Client: A lysine on one of my target's helices forms a salt bridge with my nanobody. The target is a PX domain-containing protein from Entamoeba histolytica.

Target: MNGILGFDIKVTQFTQIEKVDYYQIELFINGIKRKQILRRYNDLSKFNEELTNKFGNLIPSFPPATVYFIKPTQEQRMVDFQIYFSGICLHPEVCLSQELASFFDSNN

Starting nanobody: QVQLVESGGGLVQAGGSLRLSCAASGFTFSTEAIAWYRQAPGKEREWVAAIGPVEYMIKYADSVKGRFTISRDNAKNTVYLQMNSLKPEDTAVYYCYVYLGDKYWGQGTQVTVSA

The two are predicted to dock like this:
């Protein structure tokens, strides 16, 4: 059976809670969803700072809060965050780190 | 003083199996992700499999999915790579790898798969 083996991170939807955009981030192991969390931009920015402190240049560029002084749409941010997490997963030492595991285990 | 020591390589016929081990020392093994890379002659070193601090946090390269299994034993500070259904394309030096603010590699173990 050539099923999916391994660890994937998907940014699957956004929702608004009290006028703040939250993004749903899902962890899949062997094609089975194992964890699901909601995070806002500032949560992800803080997580990126933590990862960058440990892993330096292995961490891809984090999406800026604005592009040409304009806040990206929720749809664009989903794409940007998916690209970010896909870039993290090019580096197994980051993707499978304790820091990433703790990020999925924290309760927001 | 970080040390990674690979073993278990050798010559095997296509379709056969080998089990590689990576013994680690000089760092807190149980909290780190460990990876296997390989390098065939004339090619760049490529990622094969990795395992995080929690055993189910595992990822494989597409070329080895379904054939290779990575595991770890924290009591022995050792990572294993079970390689089944080996192909000549799997012929390479296999390296154990950890990132601890810098990249650390073992010396490698040769795997040769004959047709």
């Amino acid at each position: 059976m050539n099923g999916i083996l391994g660890f994937d991170i998907k940014v699957t939807q956004f929702t608004q809670i009290e006028k703040v955009d939250y993004y749903q981030i899902e962890l899949f192991i062997n094609g089975i969803k194992r964890k699901q969390i909601l995070r806002r931009y500032n949560d992800l920015s803080k997580f990126n700072e933590e990862l960058t402190n440990k892993f330096g240049n292995l961490i891809p560029s984090f999406p800026p809060a604005t592009v040409y002084f304009i806040k990206p749409t929720q749809e664009q941010r989903m794409v940007d965050f998916q690209i970010y997490f896909s870039g993290i997963c090019l580096h197994p030492e980051v993707c499978l780190s304790q820091e990433l595991a703790s990020f999925f285990d924290s309760n927001n | 003083q970080v040390q990674l020591v690979e073993s278990g390589g050798g010559l095997v016929q296509a379709g056969g199996s080998l089990r590689l081990s990576c013994a680690a020392s000089g760092f807190t093994f149980s909290t780190e992700a460990i990876a296997w890379y390989r390098q065939a002659p004339g090619k760049e070193r490529e990622w094969v499999a990795a395992i995080g601090p929690v055993e189910y946090m595992i990822k494989y390269a597409d070329s080895v999915k379904g054939r290779f299994t990575i595991s770890r034993d924290n009591a022995k500070n050792t990572v294993y790579l079970q390689m089944n259904s080996l192909k000549p394309e799997d012929t390479a030096v296999y390296y154990c790898y950890v990132y601890l603010g810098d990249k650390y590699w073992g010396q490698g173990t040769q795997v040769t798969v004959s047709a």

Consultant: That pairs target Lys54 with binder Glu32, numbering each chain sequentially rather than by an antibody scheme. All the structures and binding effects here are computed, and none is measured.

Client: How does binding shift, if at all, with p.Ala33Ser in the binder?

Consultant: It is predicted to shift downward. Ala33, in CDR1, rests against target Leu96, and with serine no reliable pose emerges. A hydroxyl may be unwelcome beside that nonpolar side chain.

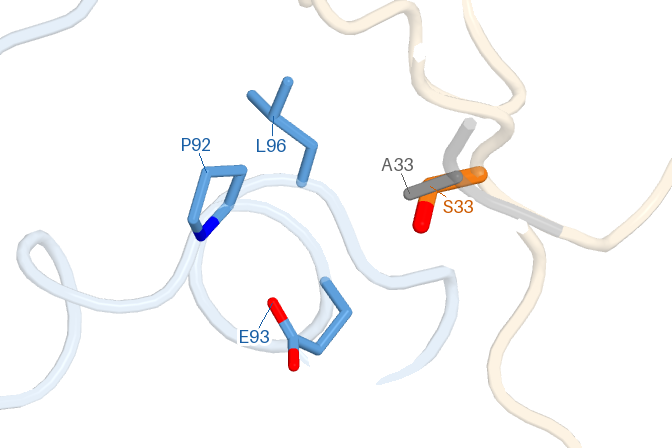
Replacement p.Ala33Ser near target Pro92, Glu93 and Leu96, with the old side chain gray, the new orange and target residues blue. Only one of the repeated predictions is pictured each time, with dashes for its possible hydrogen bonds; a bond that most other predictions lack is treated as absent in the text.

Client: Is p.Ala50Tyr + p.Tyr56Gly stronger or weaker?

Consultant: Much weaker, by prediction. In the parent's CDR2, Ala50 touches target Pro92 and Tyr56 touches target Ile29. The mutant has no dependable pose. Crowding at 50 or lost packing at 56 could be responsible.

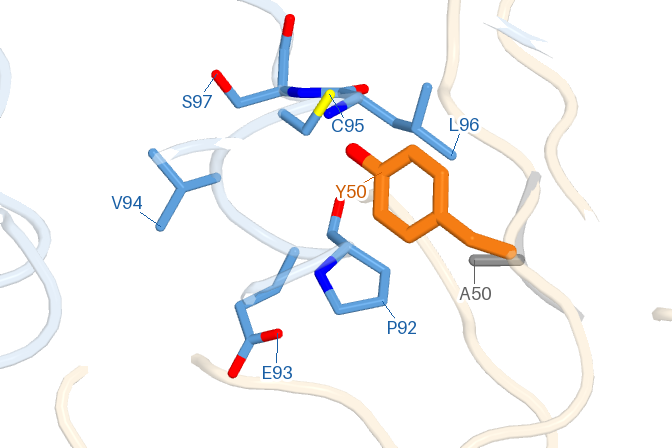
Replacement p.Ala50Tyr, overlaid on the parent's pose, near target Pro92, Glu93 and Leu96.

Client: What does p.Thr31Ser + p.Ala35Leu do to the bound state?

Consultant: The modelled bound state is stabilised, and this becomes the parent. In CDR1, position 31 only grazes target Gln98 either way. Ala35 has no consistent contact, whereas leucine reaches target Pro92 and Glu93, although binder Ala50 leaves Pro92. The longer side chain plausibly fills a gap, but this pair alone cannot assign credit.

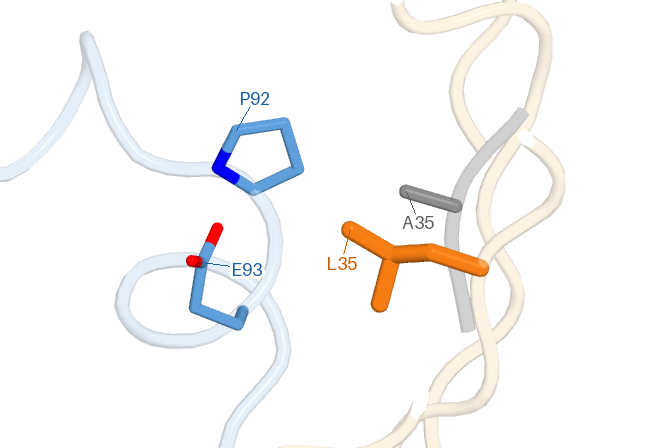
Replacement p.Ala35Leu beside target Pro92 and Glu93.

Client: Which way does p.Leu35Tyr + p.Tyr56Phe move binding?

Consultant: Sharply downward in the prediction. The parent's Leu35 lies against target Pro92 and Glu93, and its Tyr56 against target Ile29 and Lys35. The mutant's pose is too uncertain to read. A ring may be too bulky at binder position 35, though 56 also loses its hydroxyl.

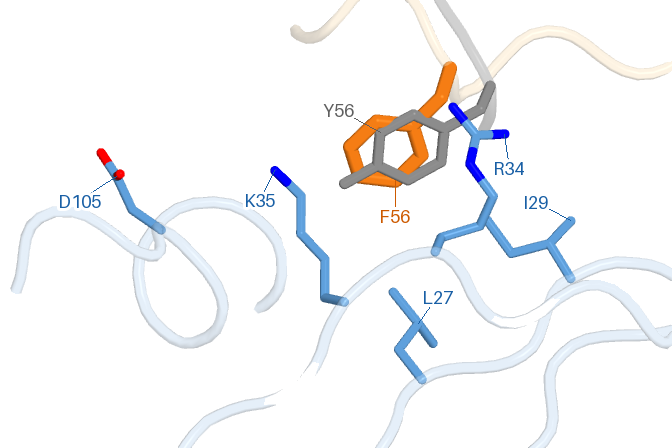
Replacement p.Tyr56Phe near target Ile29, Arg34 and Lys35.

Client: Stronger or weaker with p.Gly101Tyr?

Consultant: Stronger, as computed, so it is carried forward. Gly101 in CDR3 hardly reaches target Lys54, while tyrosine packs against it. Lysine has a hydrocarbon stem beneath its charged tip, and an aromatic ring probably covers that well.

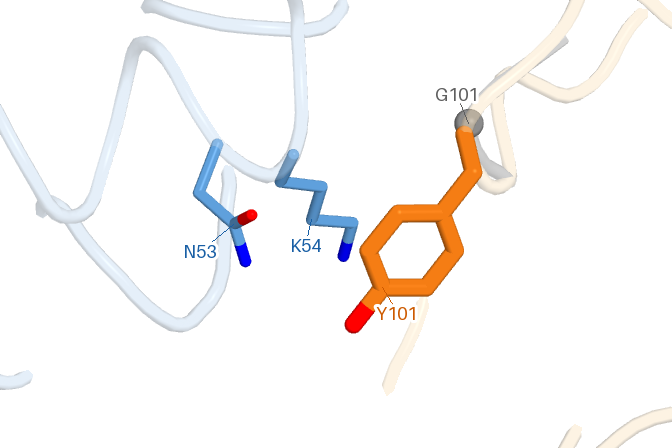
Replacement p.Gly101Tyr beside target Asn53 and Lys54.

Client: How would you characterise the impact of p.Lys59Leu?

Consultant: The predicted bound state is greatly stabilised, giving a new parent. Lys59, at the end of CDR2, contacts only target Leu5 in the preceding design. Leucine keeps that and adds target Gly6, Phe7 and Leu96, while binder Met57 gives up Phe7. This patch is nonpolar, so leucine likely fills it without the cost of burying a charge.

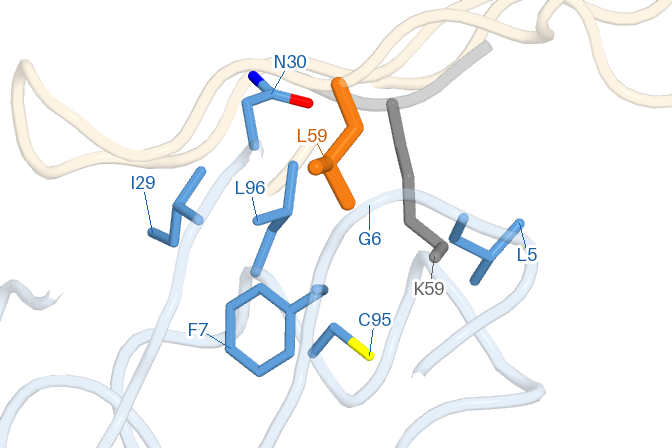
Replacement p.Lys59Leu among target Leu5, Gly6, Phe7 and Leu96.

Client: Does binding shift with p.Ala33Ser on this parent?

Consultant: Downward, according to the model, so alanine stays. Serine still touches target Leu96, and binder Pro53 gains target Ser97. The contacts alone don't explain the drop, but both serine mutants fit a preference for a nonpolar group here.

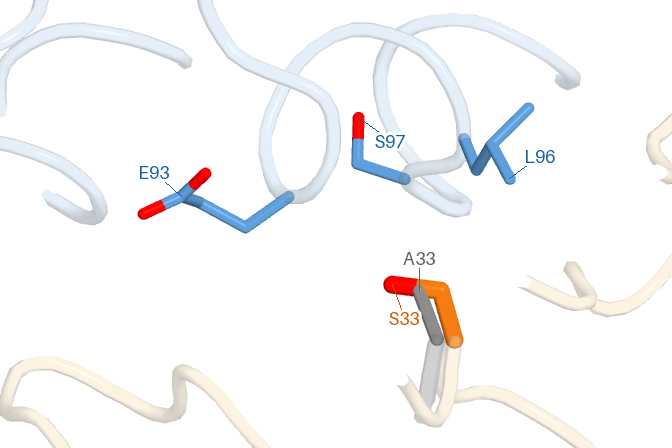
Replacement p.Ala33Ser near target Glu93, Leu96 and Ser97.

Client: Pick the word for p.Ala33Ser + p.Tyr101Gly: stronger or weaker?

Consultant: Weaker, and by a wide predicted margin. Position 33 behaves as before. Binder Tyr101 packs against target Asn53 and Lys54 in the parent, but glycine merely brushes Lys54, and binder Leu35 loses target Glu93. The drop exceeds that of serine alone, again suggesting that the ring matters.

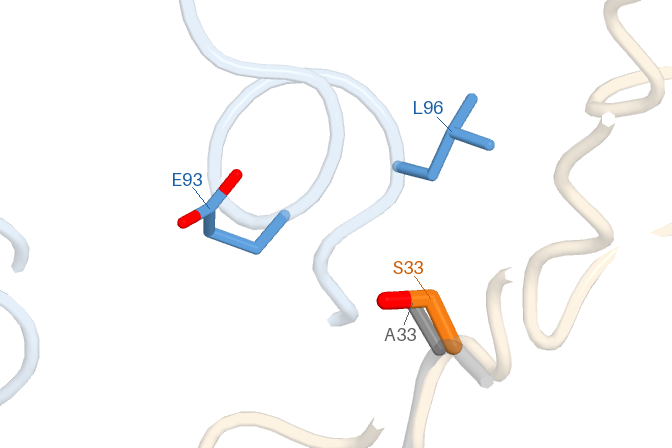
Replacement p.Ala33Ser beside target Glu93 and Leu96.

Client: How does the bound state respond to p.Glu32Tyr + p.Tyr101Lys?

Consultant: It is heavily destabilised in the model. In CDR1, Glu32's salt bridge to target Lys54 becomes simple packing, and the new Lys101 scarcely meets target Asn53 and Lys54. Binder Leu35 also loses target Glu93, and framework Trp47 loses target Pro92. Removing a negative charge and adding a positive one near a lysine is probably unfavorable, though their shares are unknown.

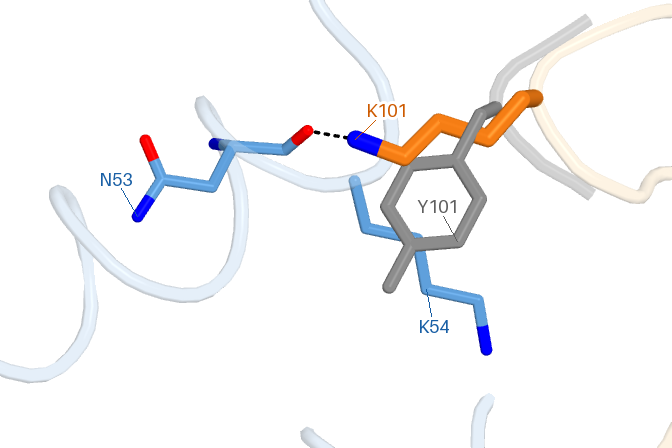
Replacement p.Tyr101Lys beside target Asn53 and Lys54.

Client: Is there any shift with p.Tyr56Phe alone?

Consultant: Essentially none is predicted, and the parent stands. Binder Tyr56 lies on target strand residues Ile29, Arg34 and Lys35, and phenylalanine keeps the first two. The hydroxyl seems dispensable, which points toward p.Leu35Tyr as the trouble in the earlier pair, albeit on a different parent.

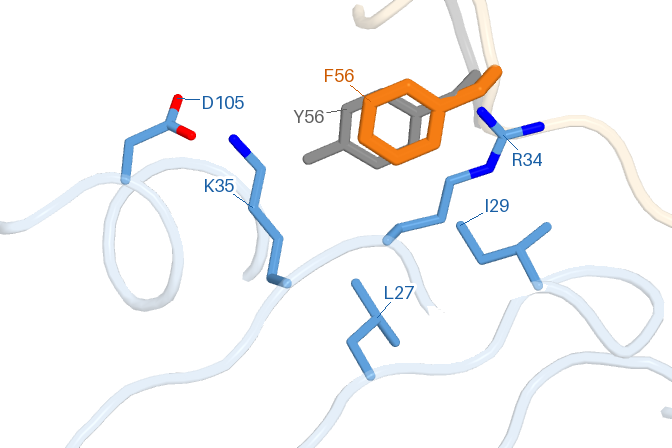
Replacement p.Tyr56Phe against target Ile29, Arg34 and Lys35.

Client: Would p.Tyr99Trp be stronger or weaker?

Consultant: Neither; it is computed to be about equal, so tyrosine stays. Tyr99 in CDR3 hydrogen-bonds to the backbone of target Phe55 and contacts Phe55, Leu58 and Glu93. Tryptophan keeps that packing, adds target Lys54 and bonds to its backbone instead. The larger ring apparently fits without adding much.

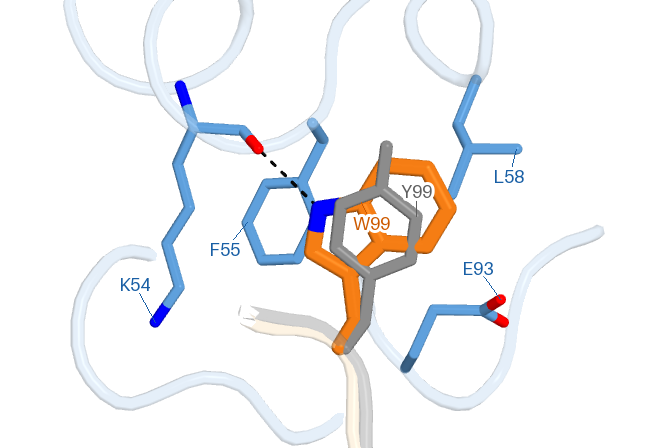
Replacement p.Tyr99Trp among target Lys54, Phe55, Leu58 and Glu93.

Client: What is the effect of p.Ser31Ala + p.Tyr99Leu on the bound state?

Consultant: It is expected to be destabilised. Position 31 still skims target Gln98. Leu99 keeps target Phe55 and Glu93 but loses Leu58 and the backbone bond. Binder Tyr97 also loses its hydrogen bond and packing with Glu93, while binder Ile58 gains a backbone hydrogen bond to target Asn30. Losing the ring at 99 is the likelier cause, though it isn't isolated.

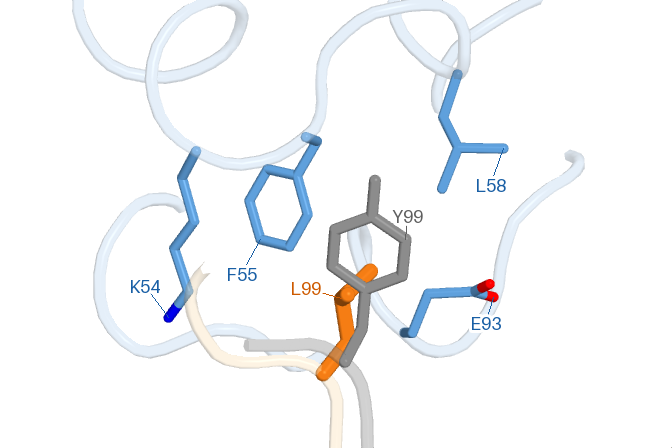
Replacement p.Tyr99Leu among target Phe55, Leu58 and Glu93.

Client: Can you tell me how binding shifts with p.Gly52Asn?

Consultant: The predicted shift is steeply downward. Gly52 in CDR2 is barely in reach of target Leu96, and asparagine presses against it. Binder Met57 regains target Phe7, but binder Pro53 loses target Gln98 and binder Leu59 loses target Leu5. A polar side chain in this tight spot may displace the loop.

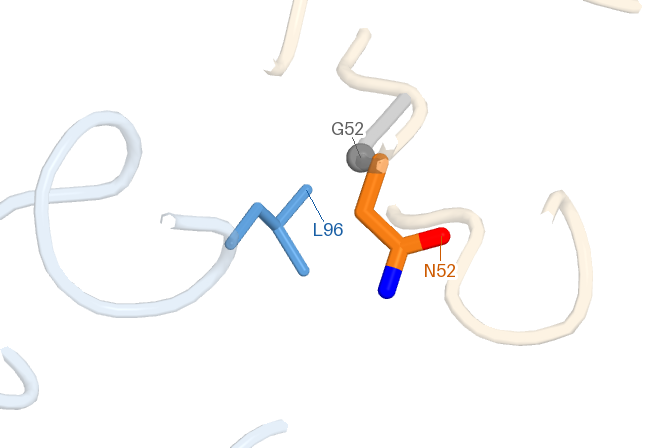
Replacement p.Gly52Asn beside target Leu96.

Client: And p.Glu32Trp + p.Tyr101Leu, stronger or weaker?

Consultant: Far weaker, as modelled. Both new side chains touch target Lys54, but the salt bridge is gone, as is position 101's contact with target Asn53. Nonpolar bulk seems a poor substitute for the acid and tyrosine together.

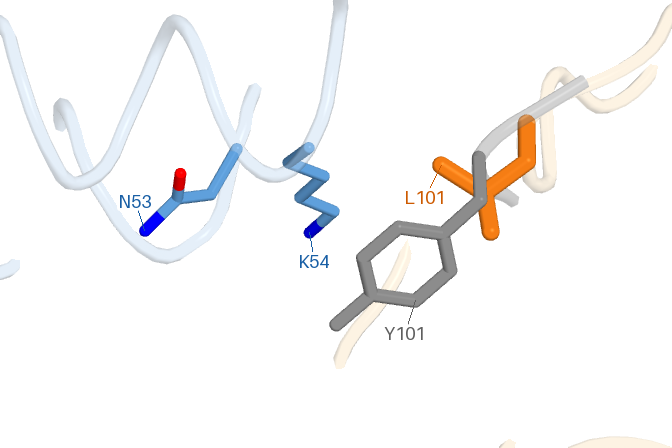
Replacement p.Tyr101Leu near target Asn53 and Lys54.

Client: How would you describe the bound state with p.Tyr99Phe?

Consultant: Practically unaltered in the prediction, so the parent is kept. Phenylalanine loses the backbone hydrogen bond but retains target Phe55, Leu58 and Glu93. With three aromatics performing alike, ring packing appears to matter more than that bond.

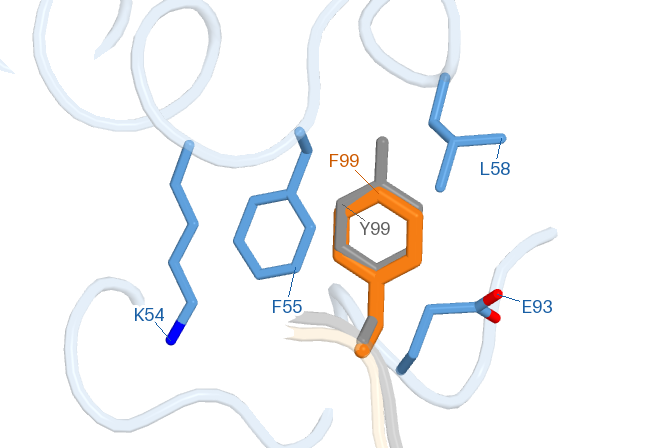
Replacement p.Tyr99Phe among target Phe55, Leu58 and Glu93.

Client: Does p.Ser31Asn shift binding?

Consultant: Not appreciably, by computation, and serine stays. Either side chain only grazes target Gln98, though binder Pro53 picks up target Ser97. Position 31 seems too peripheral to contribute much.

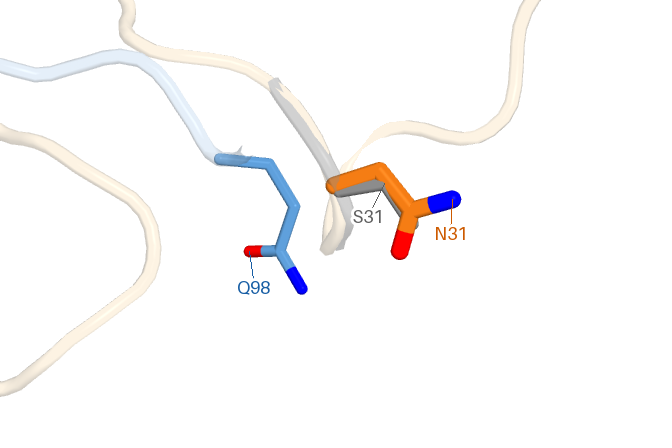
Replacement p.Ser31Asn near target Gln98.

Client: Is p.Leu35Ala stronger or weaker?

Consultant: Weaker, the model says. Binder Leu35 packs against target Pro92 and Glu93, and alanine holds neither. This isolates position 35 and supports leucine as the useful half of its original pair.

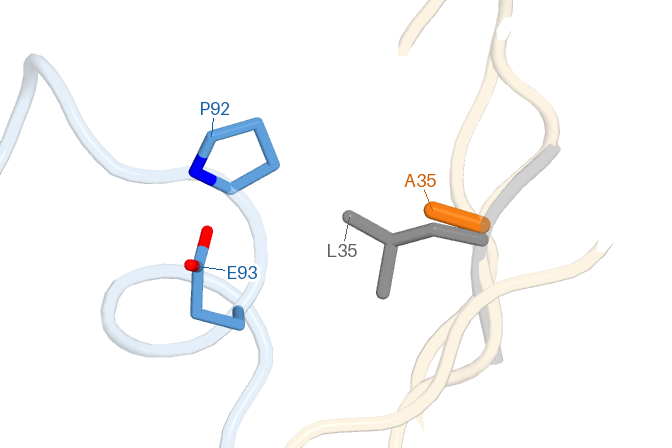
Replacement p.Leu35Ala near target Pro92 and Glu93.

Client: Which design comes out best overall?

Consultant: The one carrying p.Thr31Ser + p.Ala35Leu + p.Lys59Leu + p.Gly101Tyr. It is predicted to bind far better than the start, with a confidently modelled interface.

Final nanobody: QVQLVESGGGLVQAGGSLRLSCAASGFTFSSEAILWYRQAPGKEREWVAAIGPVEYMILYADSVKGRFTISRDNAKNTVYLQMNSLKPEDTAVYYCYVYLYDKYWGQGTQVTVSA

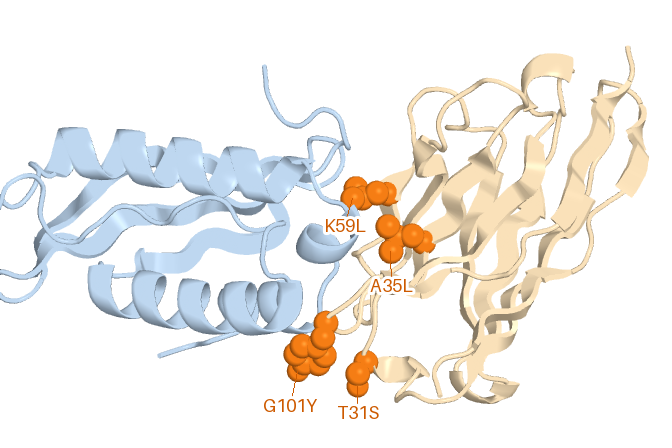
The whole final complex, with the target pale blue, the binder pale orange and side chains that differ from the start as orange spheres.

Client: So what does this target want from a binder?

Consultant: The predictions favor nonpolar packing around target Leu96 and Pro92. That means leucine at binder position 59 for the target's Leu5, Gly6, Phe7 and Leu96 patch, and leucine at binder 35 against Pro92 and Glu93. Close to Leu96, they favor keeping binder Ala33 and Gly52.

They also favor an aromatic at binder 99 for target Phe55 and Leu58, and tyrosine at 101 beside target Lys54. Binder Glu32 looks worth keeping for its salt bridge, although it is never replaced alone. Binder 56 accepts tyrosine or phenylalanine, and 31 appears tolerant.

They disfavor polar replacements next to target Leu96, a charge at binder 59 and glycine at 101. On the less certain evidence of paired replacements, they also disfavor bulky rings at binder 35 or 50 and a positive charge facing target Lys54.